Student: What is the target, and where does the binder sit on it?

Tutor: It is an Imm33-like domain-containing protein. The binder, a nanobody, sits on a patch of strands and neighbouring loops that mixes aromatic, aliphatic and charged side chains.

Student: Here is the target sequence: MNERQRLICERYDLAPQAPEPMIALATGSLAQSPIYGTRVELPENGTISWFIHCGEHSTAVDFYQPLCTEHLLELLPEVIDYLYLPSGTRFIIDRDGHEDVWQDPE

And the starting nanobody: QVQLVESGGGLVQAGDSLRVSCAGSGFVFSYYIMGWFRQAPGKEREFVASISRGGSTNYADSVRGRFTISRDNAESMMYLQMNSLKPEDTAVYYCAAARPNYLGGIYKGYVPYWGQGTQVTVSS

This is the structural model for those sequences.
Amino acid sequence: MNERQRLICERYDLAPQAPEPMIALATGSLAQSPIYGTRVELPENGTISWFIHCGEHSTAVDFYQPLCTEHLLELLPEVIDYLYLPSGTRFIIDRDGHEDVWQDPE
Amino acid sequence: QVQLVESGGGLVQAGDSLRVSCAGSGFVFSYYIMGWFRQAPGKEREFVASISRGGSTNYADSVRGRFTISRDNAESMMYLQMNSLKPEDTAVYYCAAARPNYLGGIYKGYVPYWGQGTQVTVSS
């Protein structure tokens, strides 16, 4: 966990949670804005909690692709600072400083 | 600071049309679902209409076919065109901005931002 990841968790008063080695990314959406992230509770035997897309959402079964979390540094570096936010967190960010982070009530 | 400001309310007669507007500032309008709610005296606030960032609309059954929601993301404006107004449409109309609930499940969007409201009164 780097300093920026720690500071984001502190900003929202949330305990850090390490990301899984795999995430779900809508790779066809990367040219769009904003960036939407949702971290769900891992289901039993689940390996992915982060779901990230840009711009328009789709319910198509192939909208998200699983990939190694480390590939985000190359593909979508803007989300790296947010990856330690715990399960139940959602965000809207863009490349121009917009940041909206929240958790729904349990 | 996020602000939603309604305008265009007033007193009209049954059968008339009226257009209310909502101006958003302090946030990026196009990132959110926008909607209209209303509250009549002595009643709970109720859903009227919503419009996704891409323009997909949803309406309460009581207004479907009479009301049309629209948005202009470039101007940060949302509109509600209200046709064939009835006395039952009398209420304070509130602009709302909602966070999207992609994936659904145990996490859902909610309305973090409300306007102050504009009064619409329909006399018989």

How should I read the trials?

Tutor: Every structure and binding outcome is a model's prediction, with no experiment behind it. Each trial alters the nanobody and is compared with the baseline, the best design so far. Numbering is sequential along each chain rather than by an antibody scheme.

Student: What does p.Ile106Ser/p.Tyr113Arg do in CDR3?

Tutor: It is predicted to bind better and becomes the baseline. Ile106 has no lasting contact, while serine grazes target Pro105. Tyr113 brushes target Asp100, and arginine loses that touch. Such faint contacts explain little, and neither change can be credited alone.

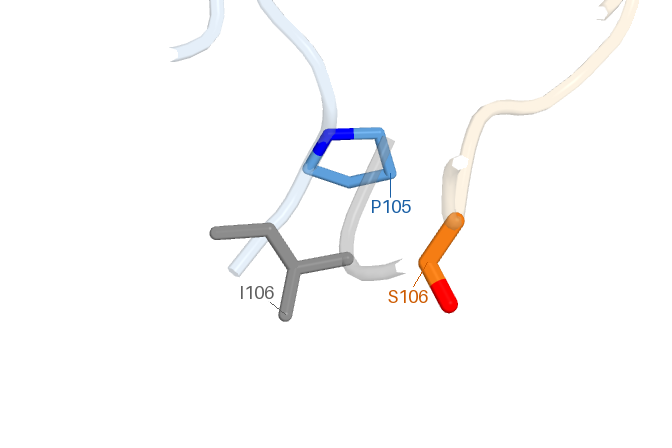
The p.Ile106Ser change near target Pro105, with the old binder overlaid on the new pose, old side chains in gray, new in orange and target residues in blue. Dashes in these pictures mark polar contacts in a single prediction; the text follows the consensus of the predictions, so the two can differ.

Student: And p.Tyr110Ser, also in CDR3?

Tutor: The calculation favors it, so it joins the baseline. Neither residue holds a contact with the target. A small polar side chain may suit the loop itself, but that is an inference.

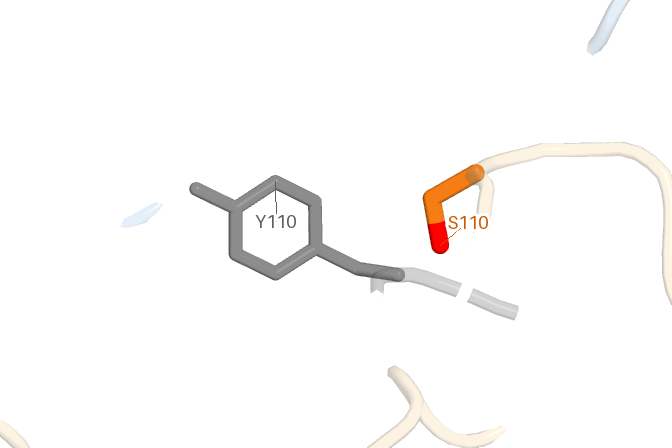
The p.Tyr110Ser change, old binder overlaid on the new pose, with no target residue close enough to draw.

Student: What about p.Tyr31Arg/p.Asn101Thr?

Tutor: That is far less likely to bind, by the model, and is dropped. In CDR1, Tyr31 lies against target Pro34, Ile92, Asp94 and His98, hydrogen-bonding to Asp94 and, through its backbone, to Tyr36. In CDR3, Asn101 hydrogen-bonds to target Arg90. The variant has no reliable placement, and either change could be responsible.

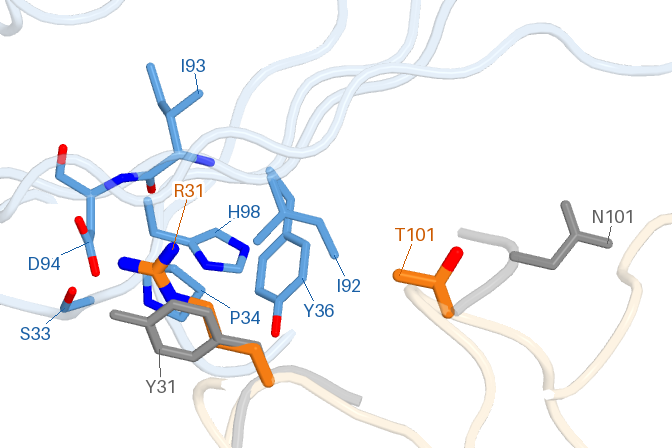
The p.Tyr31Arg/p.Asn101Thr variant overlaid on the earlier pose, with target Pro34, Tyr36, Ile92, Asp94 and His98.

Student: How does p.Gly54Arg fare in CDR2?

Tutor: It is far inferior by the score. Gly54 just reaches target Glu56, yet arginine forms no steady contact with that acid. The nanobody shifts, and its Arg53 loses the hydrogen bond to target Ser33 and the packing against Gly55 and Glu56. The loop probably accommodates bulk poorly here.

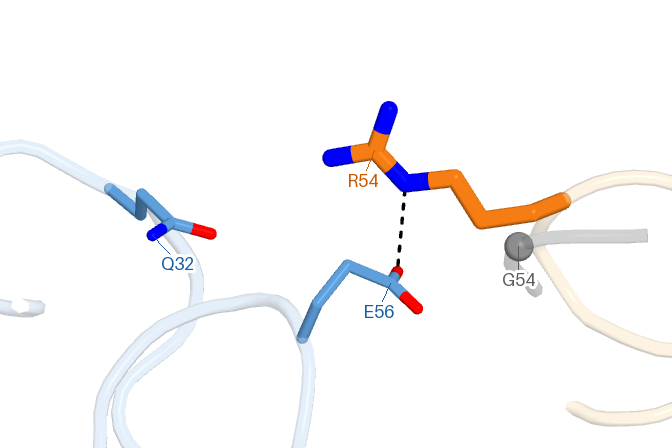
The p.Gly54Arg change with target Gln32 and Glu56.

Student: What happens with p.Ser30Leu/p.Arg53Lys?

Tutor: Predicted binding is much worse. Arg53 hydrogen-bonds to target Tyr36 and the Ser33 backbone, rests against Tyr36, Gly55 and Glu56, and forms a salt bridge with Glu56. Lysine retains only the Tyr36 packing, suggesting that charge cannot replace arginine's branched, hydrogen-bonding tip. Leu30 in CDR1 also loses serine's light touch on target Tyr36 and may share the blame.

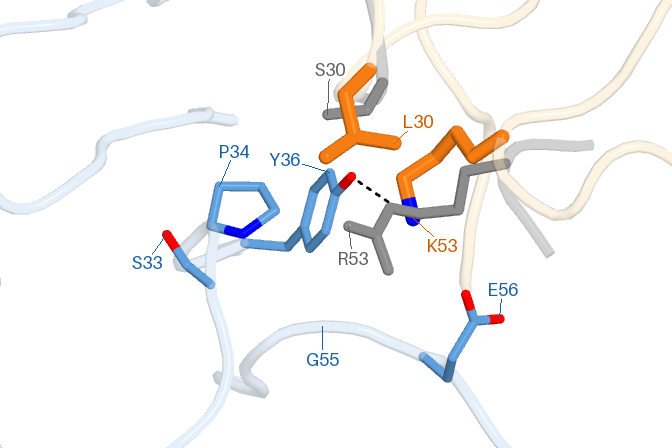
The p.Ser30Leu/p.Arg53Lys changes with target Ser33, Pro34, Tyr36, Gly55 and Glu56.

Student: And p.Tyr31Glu/p.Leu103Met?

Tutor: The calculation strongly disfavors it. Glu31 still meets target Pro34 and Tyr36 but loses Ile92, Asp94 and His98, perhaps because it lacks a ring and is repelled by Asp94. In CDR3, Leu103 packs against target Thr38 and Phe51, whereas methionine keeps only Thr38. The nanobody moves, and its Val28 and Tyr32 leave target His98.

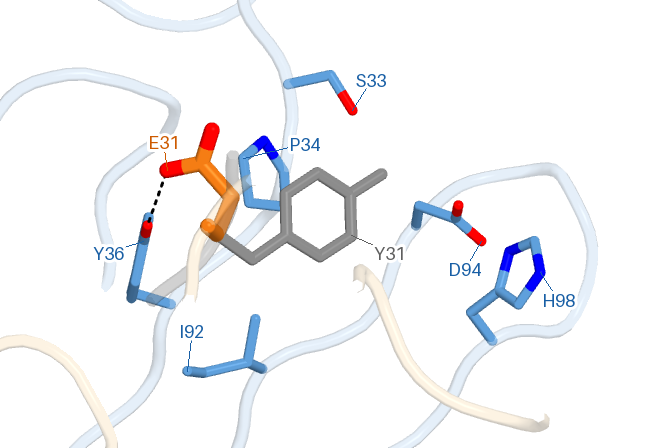
The p.Tyr31Glu change with target Pro34, Tyr36, Ile92, Asp94 and His98.

Student: What of p.Lys108His/p.Gly109Met in CDR3?

Tutor: It is about level by the score, so the baseline stays. Histidine gives up lysine's packing against target Pro105, and position 109 makes no stable contact either way. That lysine contact appears dispensable.

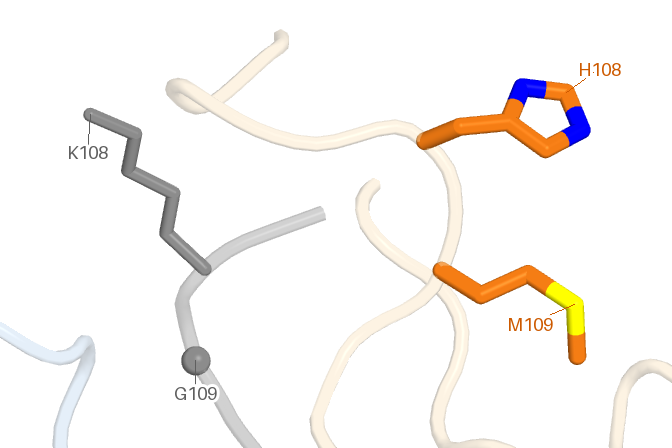
The p.Lys108His/p.Gly109Met changes, old binder overlaid on the new pose, with no target residue near enough to show.

Student: What does p.Arg53Glu do?

Tutor: It is less likely to bind, by the model. Arginine's hydrogen bonds and salt bridge disappear, leaving glutamate to skim target Tyr36. An acid is presumably a poor neighbour for target Glu56, and this single change supports a role for Arg53 itself.

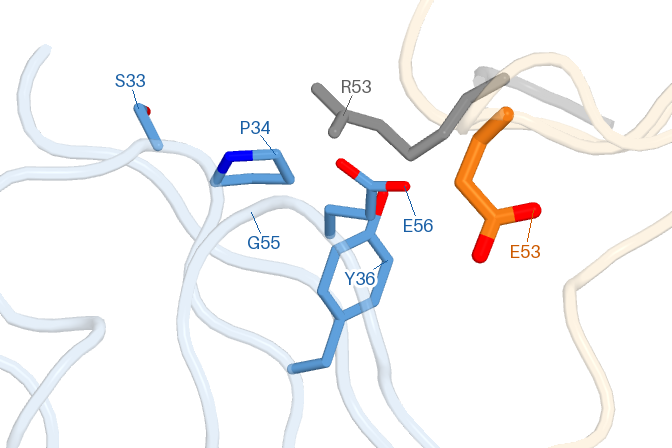
The p.Arg53Glu change with target Ser33, Pro34, Tyr36, Gly55 and Glu56.

Student: How about p.Tyr32Ala/p.Leu103His?

Tutor: The pair is predicted to bind far worse. In CDR1, Tyr32 packs against target Ile92 and His98 and hydrogen-bonds to His98 and Asp100. Alanine removes its ring and hydroxyl, while histidine brings polarity to leucine's spot on target Thr38 and Phe51. No dependable pose emerges, and the two effects cannot be separated.

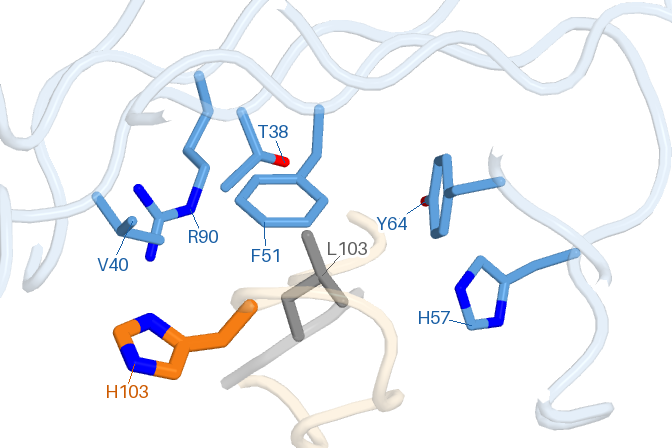
The p.Leu103His change with target Thr38, Val40, Phe51, His57, Tyr64 and Arg90.

Student: And p.Arg99Ile/p.Tyr102Phe, both in CDR3?

Tutor: By the score, it is greatly inferior. Isoleucine keeps arginine's contact with target Trp102 and adds Tyr36, Arg90 and Ile92, but forfeits the Asp100 salt bridge. Tyr102 lies against target Tyr36, His53 and His57, its backbone bonded to Arg90; phenylalanine instead meets His57 and Thr59. In the shifted pose, the nanobody's Arg113 pairs with Asp100 while its Tyr32 loses His98. The new contacts apparently do not replace the old.

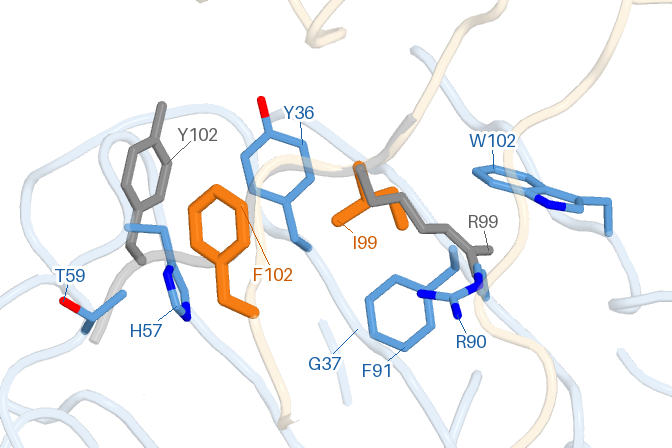
The p.Arg99Ile/p.Tyr102Phe changes, old binder overlaid on the new pose, with target Tyr36, His57, Thr59, Arg90 and Trp102.

Student: What comes of p.Gly54Ser/p.Pro100Gly?

Tutor: The model makes it much less likely to bind. Ser54 brushes target Glu56 as glycine does. In CDR3, Pro100 rests on target Tyr36, whereas glycine only grazes Arg90 and Trp102. The nanobody's Asn101 loses its bond to Arg90 and its Tyr102 leaves Tyr36, although Arg113 gains a salt bridge to target Asp100. Proline may brace the loop, but the serine could matter too.

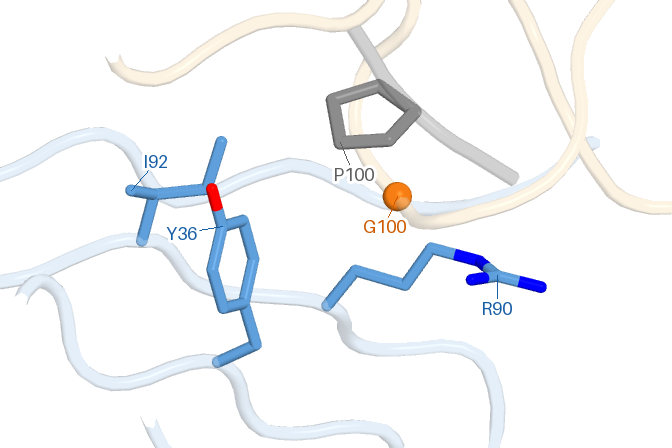
The p.Pro100Gly change with target Tyr36, Arg90 and Ile92.

Student: What about p.Tyr32Leu?

Tutor: It is heavily disfavored by the calculation, with no trustworthy pose. Leucine is hydrophobic but offers neither a flat ring for target Ile92 and His98 nor a hydroxyl for His98 and Asp100. As with alanine, losing that combination is a plausible cause, and here the change stands alone.

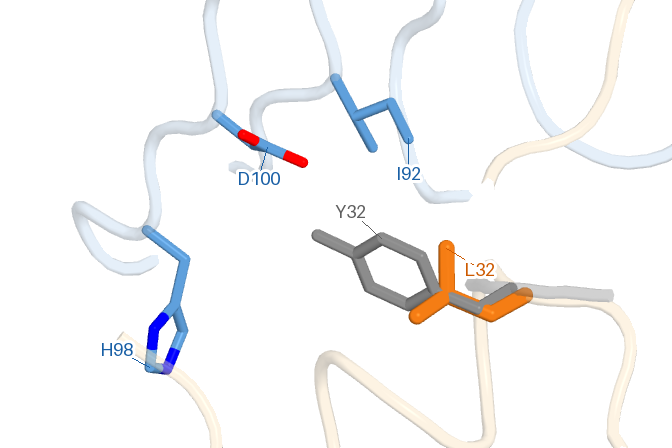
The p.Tyr32Leu change with target Ile92, His98 and Asp100.

Student: And p.Pro112Phe/p.Arg113Tyr in CDR3?

Tutor: This is superior by the score and becomes the baseline, restoring the original Tyr113. Neither position has a steady target contact before or after, but the nanobody's Pro100 now also packs against target Ile92. The pair may help indirectly by reseating the loop.

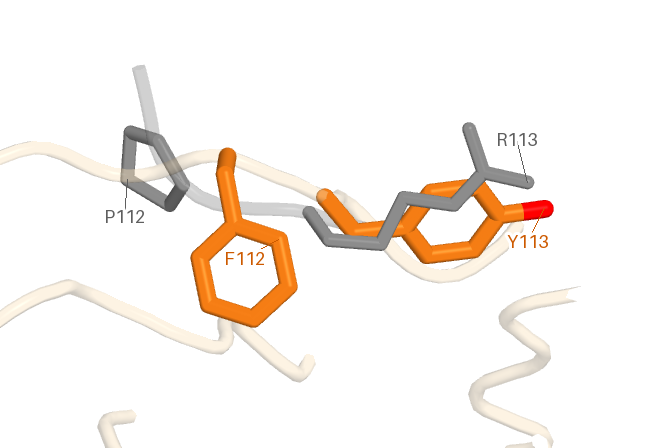
The p.Pro112Phe/p.Arg113Tyr changes, with no target residue within drawing range.

Student: How does p.Leu103Asn do?

Tutor: It is predicted to bind worse. Asparagine keeps target Phe51, leaves Thr38, and packs against and hydrogen-bonds to Tyr64. Despite other new CDR3 contacts, the nanobody's Arg53 loses its packing against target Tyr36, Gly55 and Glu56. Taken with the methionine and histidine variants, this suggests that leucine's branched, nonpolar shape fits best among those tried.

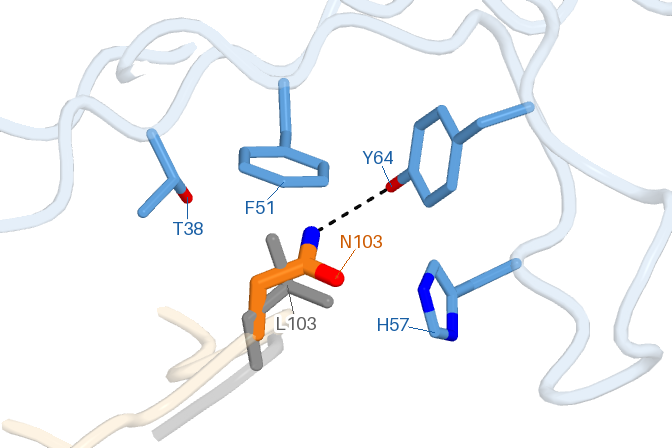
The p.Leu103Asn change with target Thr38, Phe51, His57 and Tyr64.

Student: What about p.Ser52Asn in CDR2?

Tutor: Predicted binding is essentially unchanged, and serine stays. Neither polar side chain engages the target persistently, which may explain the tolerance.

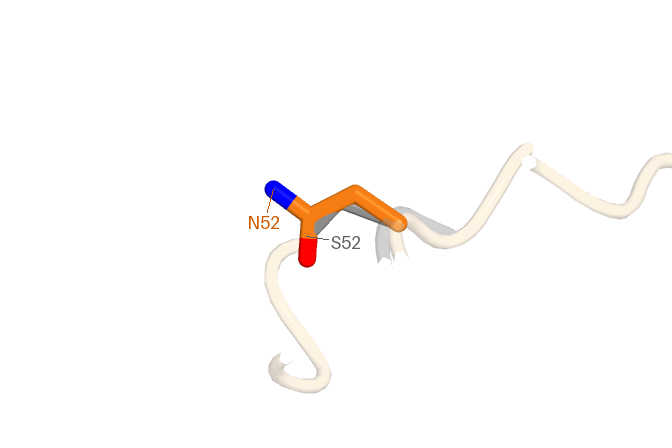
The p.Ser52Asn change, with no target residue close enough to draw.

Student: And p.Arg53Met/p.Pro100Glu?

Tutor: That is far less likely to bind, by the model. Methionine keeps the packing against target Tyr36 but none of arginine's polar bonds. Glu100 trades proline's packing against target Tyr36 and Ile92 for a backbone hydrogen bond to Arg90, and the nanobody's Tyr102 loses its own bond to Arg90. Both changes plausibly contribute.

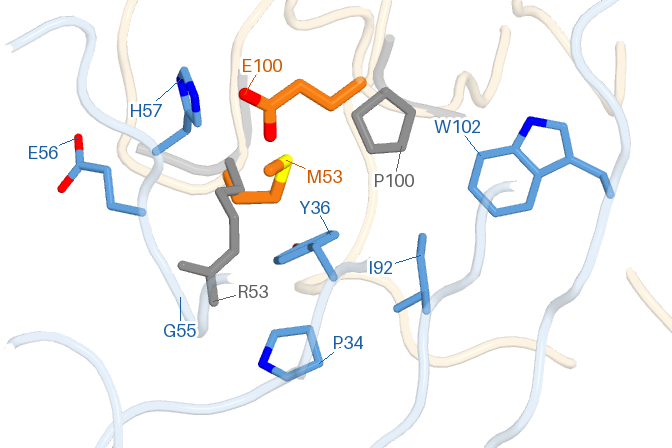
The p.Arg53Met/p.Pro100Glu changes with target Pro34, Tyr36, Gly55, Glu56, His57, Ile92 and Trp102.

Student: Which design is best overall?

Tutor: The one carrying p.Ile106Ser/p.Tyr110Ser/p.Pro112Phe. It is predicted to bind far better than the starting nanobody, with a confidently modelled interface.

Its sequence is: QVQLVESGGGLVQAGDSLRVSCAGSGFVFSYYIMGWFRQAPGKEREFVASISRGGSTNYADSVRGRFTISRDNAESMMYLQMNSLKPEDTAVYYCAAARPNYLGGSYKGSVFYWGQGTQVTVSS

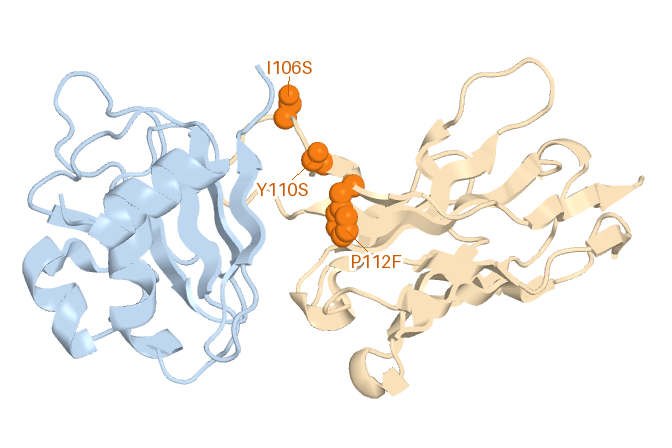
The whole final complex, with the target pale blue, the binder pale orange and side chains that differ from the start as orange spheres.

Student: So what does this target want from a binder?

Tutor: The predictions favor rings with hydrogen-bonding tips in CDR1: Tyr31 against target Pro34, Ile92 and Asp94, and Tyr32 against Ile92, His98 and Asp100. In CDR2, they favor Arg53 reaching target Ser33, Tyr36 and Glu56, with glycine beside it at 54.

In CDR3, the favored design sets Arg99 against target Asp100, Pro100 on Tyr36 and Ile92, Asn101 and the Tyr102 backbone on Arg90, and nonpolar Leu103 on Thr38 and Phe51. The evidence is clearest for nanobody positions 32, 53, 54 and 103, each changed alone; the others change only in pairs.

The predictions argue against removing the ring at 32, an acid at 53, bulk at 54 and a polar residue at 103, even one that adds a hydrogen bond. They favor preserving this core and varying the later part of CDR3, where the gains come from positions with little direct target contact.